Target, receptor-transporting protein 4-like from Actinopteri: MLNQEWISIFQSKICDLNKGHRWWIEFDNSIEVDQQAAGWQQYIRKAFAWFSCTMCRNTWASAQVPVVFHMQLNQAQGQGTVKVRWYKQKCRKCQNANFEEPQIKRDNVEVLLDKLMEKILSKCYNENTGEKNRSFYVEGEREGPHEKAHCEACFKGICQRTT

Starting binder, an 86-residue minibinder: QNLMDELQAELTPEEFNLFMDAIRIIARIGESGREPARRLARRFPRESLRIQLRLIRENNVDENFQLLKEVIEEVLAEEEAEEAAQ

Computed backbone of the complex, before any changes:
Amino acid sequence: MLNQEWISIFQSKICDLNKGHRWWIEFDNSIEVDQQAAGWQQYIRKAFAWFSCTMCRNTWASAQVPVVFHMQLNQAQGQGTVKVRWYKQKCRKCQNANFEEPQIKRDNVEVLLDKLMEKILSKCYNENTGEKNRSFYVEGEREGPHEKAHCEACFKGICQRTT
Amino acid sequence: QNLMDELQAELTPEEFNLFMDAIRIIARIGESGREPARRLARRFPRESLRIQLRLIRENNVDENFQLLKEVIEEVLAEEEAEEAAQ
């Protein structure tokens, strides 16, 4: 379920676009990378998130958590919909660990949703933002320790998908 | 209950945000994040660094937090040596 923090930030940012259409965001664990329905647009971004094991209290951080957005502007109804999901990870220290939900802090949610606004403009409204934004990843970027058995995105074969 | 909750309870909001920045850098670039994390660590009061170190040591943490722990240990040792030399 999508918490109120995500919804509040999304509504603030979509309002600032001033397009006059109603937009909604909802969590939808049934969406998958490259499986958007006809007429839907896709945007994928890797996020920083924090994880805690529910079995042993192991704590880890990852900058490689895929977050997938599917977006549609229904012109006839004047309504836009965003569906979002994220991918899970499991503890490397426990046998038979569960996949855990990422904890994505407000600052990181704001970055994700800022970029979503750019993609909504370009893909749903055909407006280029005059983008000069090359700047947020660091030279030499790599994933931290990354075992495929512990990554839901890798189980689904989408770990390297970034666009 | 978990490390994040414990840090939020014992650090000021500003200190917590700096900690999050440090671990985010390390999670993104690994060993290359050591030097920028050191620069962030020097912005904390030493008491805050001691709290962070205690909490990390009391929890079961991954390699990223282990690297940050090493950075904090090094900064504390350096600052204590600098003070003793005054």

The site centers on target strand residues W50, S52 and R57 through A61, together with loop residues F48, A63, K93 and K105. The starting binder covers it with its N-terminus, helices 1, 2 and 5, and the loop leading into helix 5. All structures here are models, so read every effect on binding as a prediction, not a measurement.

Mutations always refer to the binder. Each mutant is built on and compared with the reference, the best design up to that point.

## R24Y/R28Y/D62I

The binder bearing R24Y/R28Y/D62I is predicted to engage the target more tightly than the starting design. On helix 2, Y24 keeps the arginine's contact with target F48 and trades a hydrogen bond to N108 for packing against F136 and V138. Y28 gives up a salt bridge to target E141 and rests on A63 and V138. In the loop, I62 touches target K93 but loses the aspartate's hydrogen bonds to T59 and A61.

Aromatic rings plausibly suit this nonpolar patch, though no single mutation can take the credit. All three carry forward.

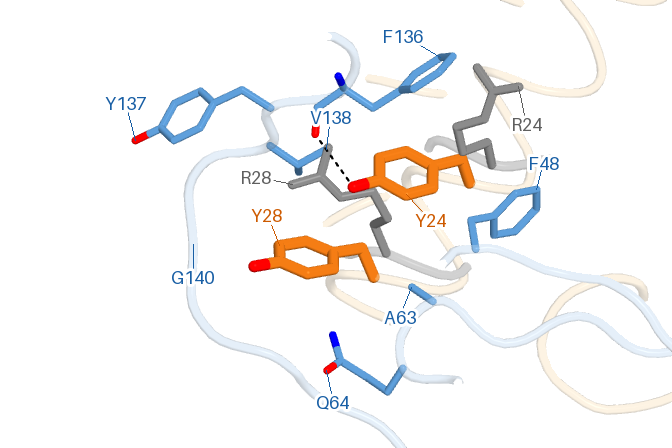
R24Y and R28Y near target F48, A63, F136 and V138, with old side chains gray, new ones orange and target residues blue. The close-ups each come from a single predicted structure, whose polar contacts are dashed; the description keeps to bonds found in a majority of the models.

## Y24F

Modeling suggests that Y24F costs the binder affinity. The ring still meets target F48 but no longer reaches F136 or V138. The tyrosine hydroxyl has no evident hydrogen-bond partner, so its contribution may be extra reach or ring placement. Y24 stays.

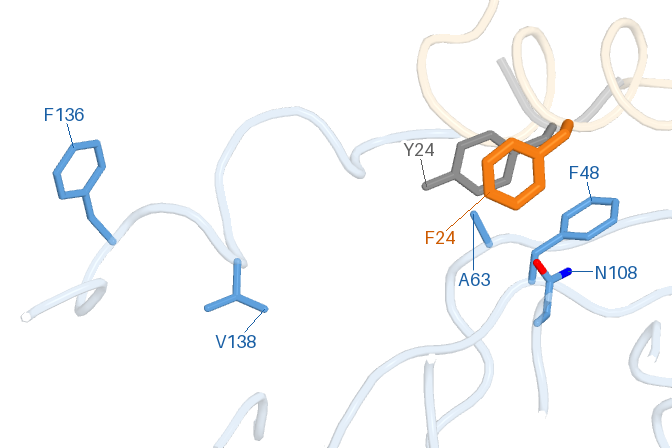
Y24F beside target F48, F136 and V138.

## Q1M

Given Q1M, the model expects improved binding. Q1 only grazes target R57 in the reference, whereas M1 hydrogen-bonds to it through the backbone. Any residue could supply that bond, so methionine may act indirectly by settling the N-terminus. This mutant becomes the reference.

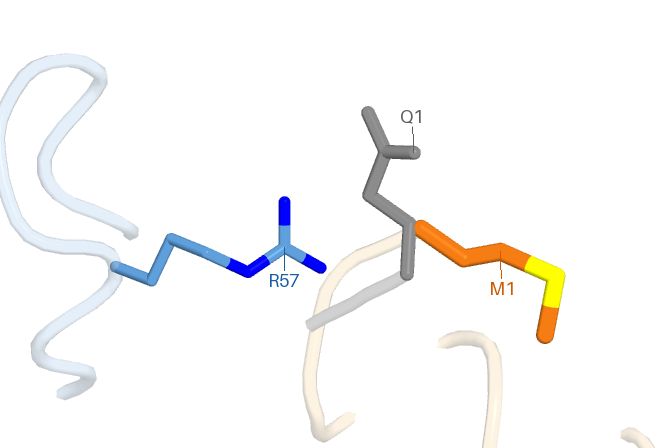
Q1M next to target R57.

## A27F/G30W/S32H

A27F/G30W/S32H seems to diminish predicted affinity sharply, and no reliable binding pose emerges. In the reference, binder A27 sits against target A61 and S62, loop residue G30 skims E143, and S32 on helix 3 hydrogen-bonds to E143. Three larger side chains could crowd this surface, but their effects cannot be separated. None is kept.

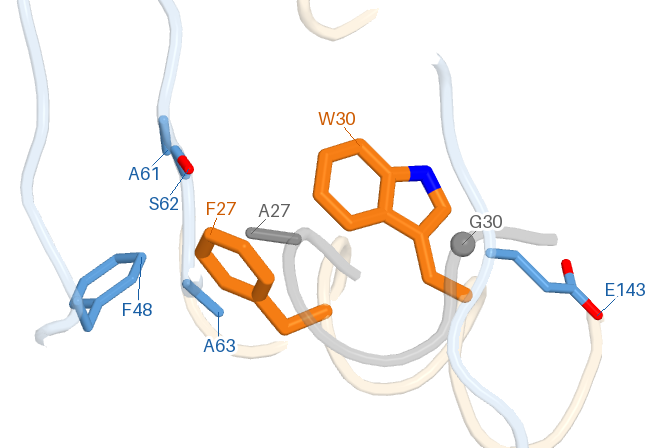
A27F and G30W laid onto the reference pose, near target A61, S62 and E143.

## M4T/A27G/I29V

The M4T/A27G/I29V mutant should, by prediction, bind far less avidly than the reference, and the model cannot place it with confidence. Each mutation trims a contacting side chain: M4 lies on target W50, A27 on A61 and S62, and I29 on V138 and G140. Lost packing is a likely cause, and glycine may also loosen helix 2. The reference stands.

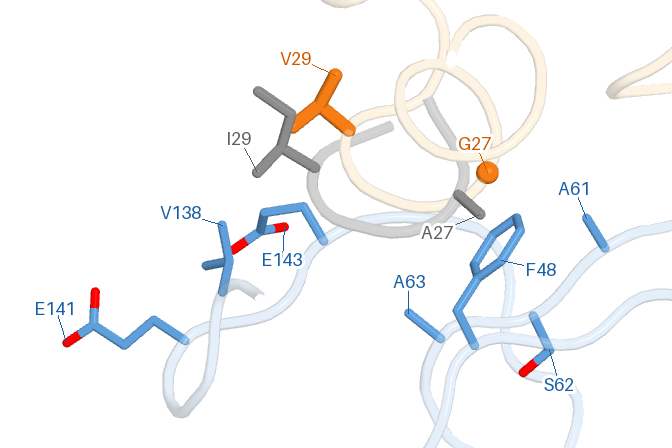
A27G and I29V with target A61, S62 and V138.

## A27T

The binder bearing A27T is expected to engage the target less tightly than the reference. Threonine adds target F48 and A63 to the alanine's contacts with A61 and S62, but binder M20 comes off F48. A branched, polar side chain may fit this close approach poorly, and it also favors helices less than alanine does. A27 stays.

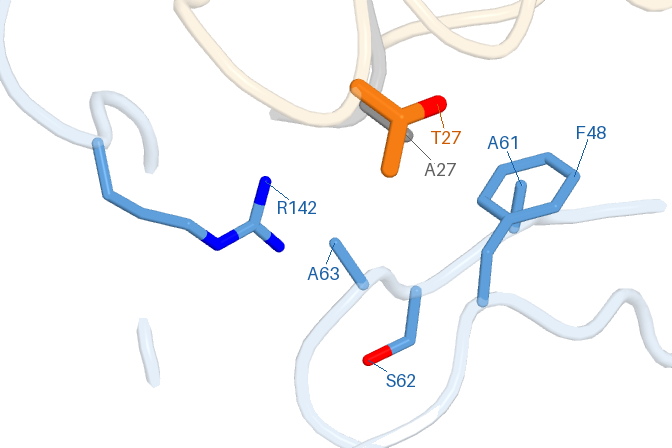
A27T among target F48, A61, S62 and A63.

## I25V/I62D

In the model, the binder gains affinity with I25V/I62D. Position 25 on helix 2 has no persistent target contact as either residue. I62 leans on target N58 and K93, while the restored aspartate hydrogen-bonds through its backbone to N58, pairs with the T59 backbone and lies against W60. Binder N60 also gains a hydrogen bond to the target C56 backbone, although M1 loses its bond to R57.

The contacts point toward D62 fitting the loop to the target strand, but an internal effect of V25 remains possible. Both carry forward.

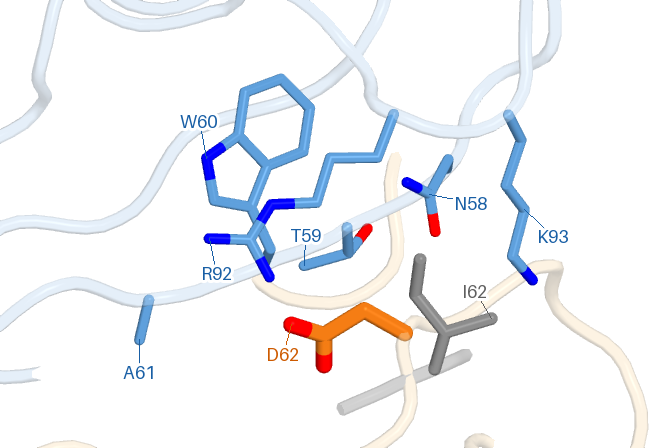
I62D along target N58, T59, W60 and K93.

## F65H

With F65H, the model expects greatly diminished binding and finds no dependable pose. Binder F65, on helix 5, lies against target T59 and W60. Histidine keeps a ring but is smaller and more polar, which probably makes it costly to bury here. F65 is retained.

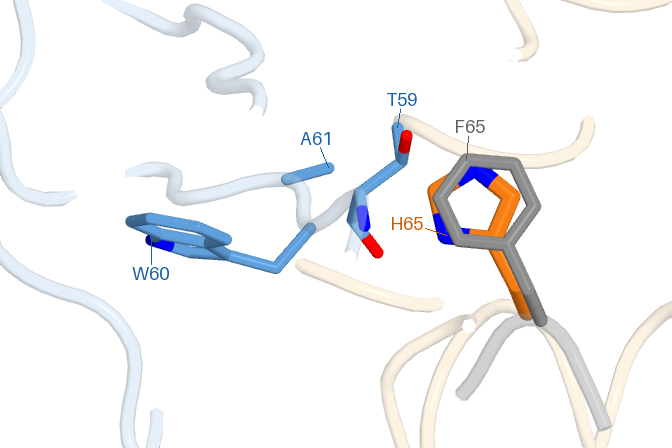
F65H facing target T59, W60 and A61.

## I23A

I23A seems to leave predicted affinity roughly intact. On helix 2, isoleucine only brushes target F48 and A61, and alanine brushes A61 alone, so there is apparently little packing to lose. The reference keeps I23.

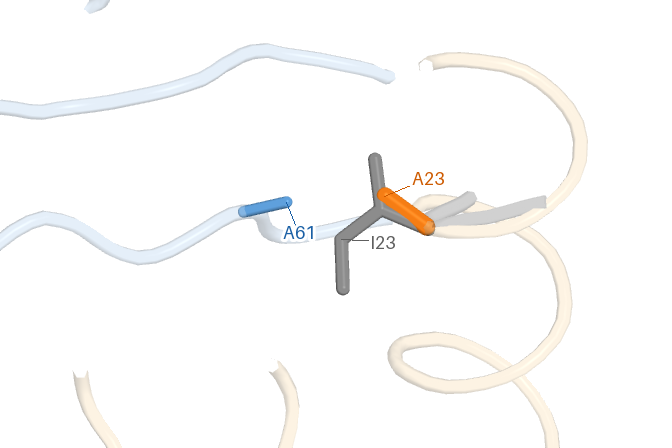
I23A near target A61, with the old binder laid onto the new pose.

## M4H/F65Y

The M4H/F65Y mutant is predicted to bind much less avidly than the reference. H4 touches and hydrogen-bonds to target W50 but lacks the methionine's contact with T59. Y65 meets target T59 and W60, as phenylalanine does. The pose shifts, and binder M20 leaves target K105. Both mutations add polarity to nonpolar contacts, and either could be responsible. Neither is kept.

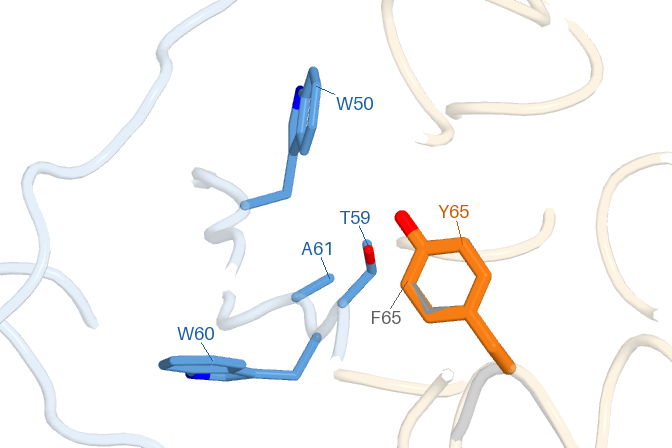
F65Y by target W50, T59 and W60, with the old binder laid onto the new pose.

## M1E/A27I/D62Q

The binder bearing M1E/A27I/D62Q engages the target far less tightly than the reference in the model. E1, like M1, has only marginal contact with target R57 and forms no salt bridge. I27 touches target S62 as well as A61. Q62 keeps the aspartate's backbone bonds and adds side-chain contacts with target N58 and R92.

Binder Y28 loses target A63, perhaps displaced by the bulkier I27, but the contacts otherwise do little to explain so large a drop. The reference is unchanged.

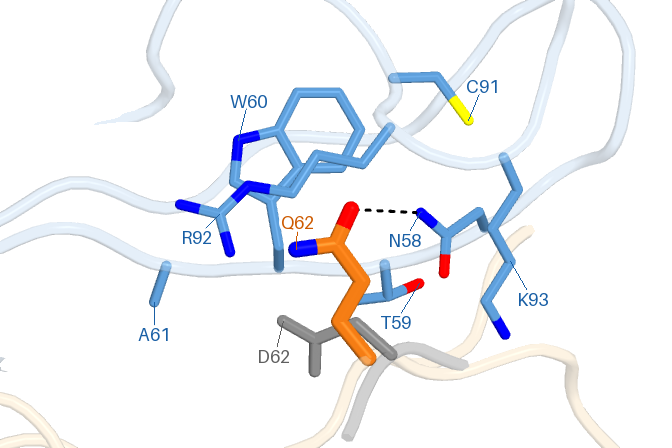
D62Q beside target N58, T59, W60 and R92.

## F65S

Modeling suggests that F65S strips away much of the binder's affinity, leaving no trustworthy pose. Serine is too small to replace the phenyl ring against target T59 and W60. Together with F65H, this implies a need for nonpolar bulk. F65 stays.

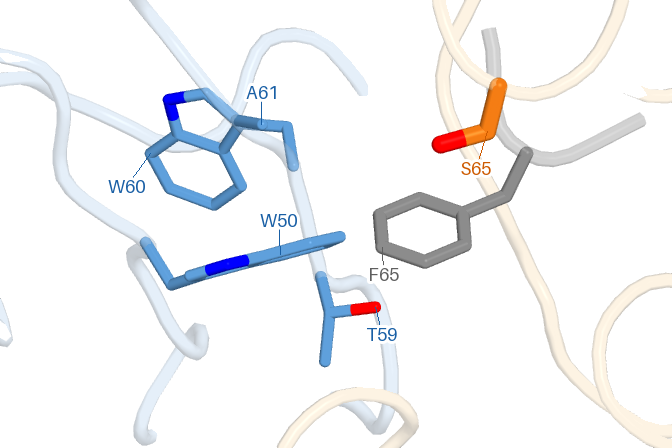
F65S opposite target W50, T59 and W60.

## M4A

Given M4A, the model expects severely weakened binding. On helix 1, methionine spans target W50 and T59, whereas alanine reaches only W50. The pose shifts: binder N2 leaves target S52 and A27 leaves A61, while binder N2 and D5 pick up hydrogen bonds to target Q103. The long, flexible side chain probably holds helix 1 in register, so M4 remains.

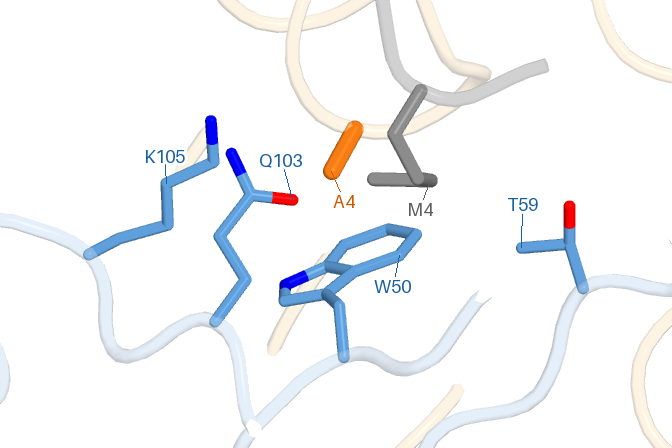
M4A near target W50, T59 and Q103.

## Y24E/Y28E

Y24E/Y28E seems to cut predicted affinity steeply. In the current reference, both tyrosines rest on target A63 and Y24 also meets F48. The mutant adopts a different pose, in which E24 forms a salt bridge with target R45 and E28 just reaches R142. Carboxylates are probably poor partners for the nonpolar patch, and the new ion pair does not compensate. The tyrosines stay.

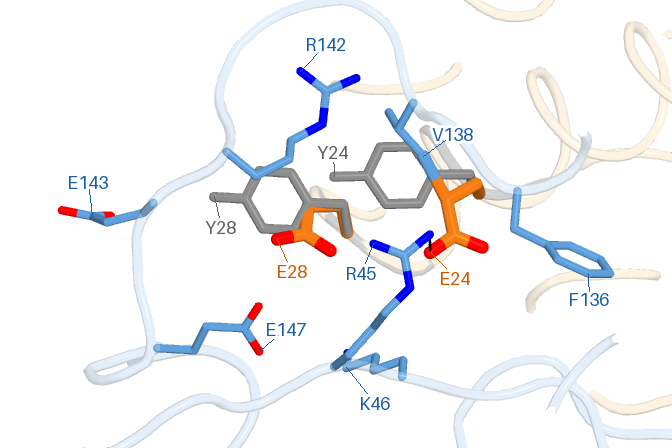
Y24E and Y28E near target R45 and R142, with the old binder laid onto the new pose.

## N17K/Y28W/F65I

The N17K/Y28W/F65I mutant should bind far less avidly than the reference, according to the model. K17 on helix 2 makes only glancing contact with target D107, much as asparagine does. W28 keeps the contact with target A63, while I65 meets W50 and T59 but misses W60. The pose shifts, taking binder M4 off target T59 and A27 off A61. Losing the ring at 65 is a plausible cause, though it is not isolated here. The mutant is dropped.

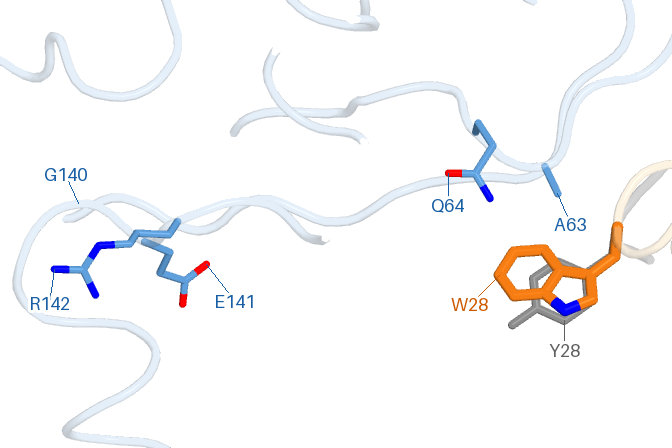
Y28W beside target A63, Q64 and R142.

## I23L

The binder bearing I23L is predicted to engage the target more tightly than the reference. Leucine sits firmly against target F48 and A61, which isoleucine only grazes. Nearby, binder A27 moves from target A61 to F48, and binder D62 swaps its bond to N58 for one to the A61 backbone. Leucine branches farther from the main chain, which may let it fill space that neither isoleucine nor alanine occupies. L23 is kept.

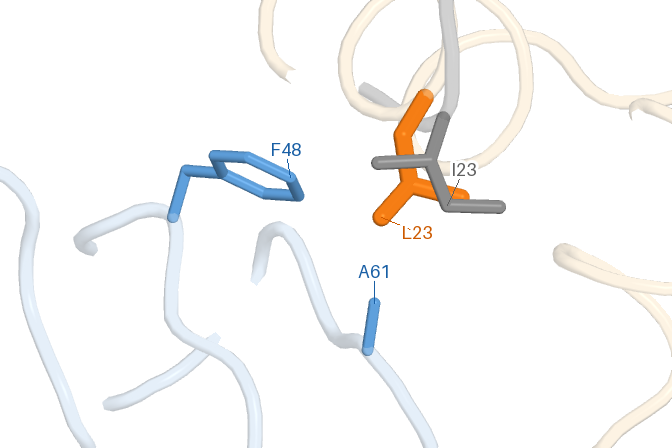
I23L against target F48 and A61.

## Final design

The best design overall is the I23L mutant: MNLMDELQAELTPEEFNLFMDALYVIAYIGESGREPARRLARRFPRESLRIQLRLIRENNVDENFQLLKEVIEEVLAEEEAEEAAQ

It differs from the start by Q1M/I23L/R24Y/I25V/R28Y. Its predicted binding is far stronger, and its interface is modeled with confidence.

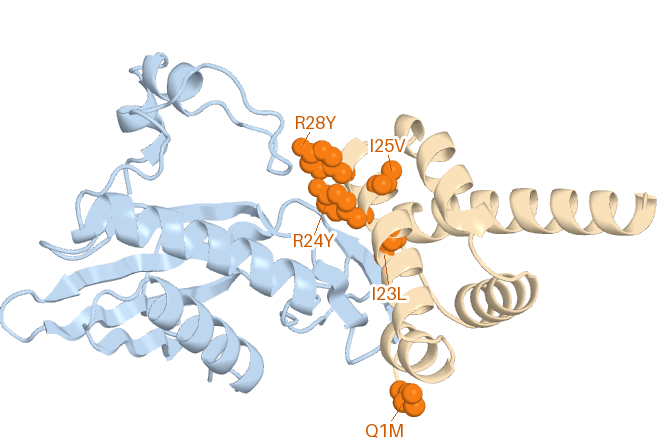
The final complex, with the target pale blue, the binder pale orange and side chains that differ from the start as orange spheres.

## What the target wants

The predictions favor nonpolar cover over target W50, T59 and W60, supplied by a long methionine at binder position 4 and phenylalanine at 65. Around target F48, A61 and A63, they favor leucine at 23, a small alanine at 27 and tyrosines at 24 and 28, although Y28 is never tested alone. Binder M20, never mutated, bridges the two patches.

Polar contacts complete the modeled interface. Binder N60 and D62 pair with the target T59 backbone, and D62 and N64 hydrogen-bond to the A61 backbone. At position 1, beside target R57, methionine is preferred to glutamine.

The predictions argue against smaller or more polar residues at 4 and 65, added bulk at 27, phenylalanine at 24, and glutamates at 24 and 28 together. An added hydrogen bond or salt bridge does not rescue predicted affinity in the mutants that give up this nonpolar packing.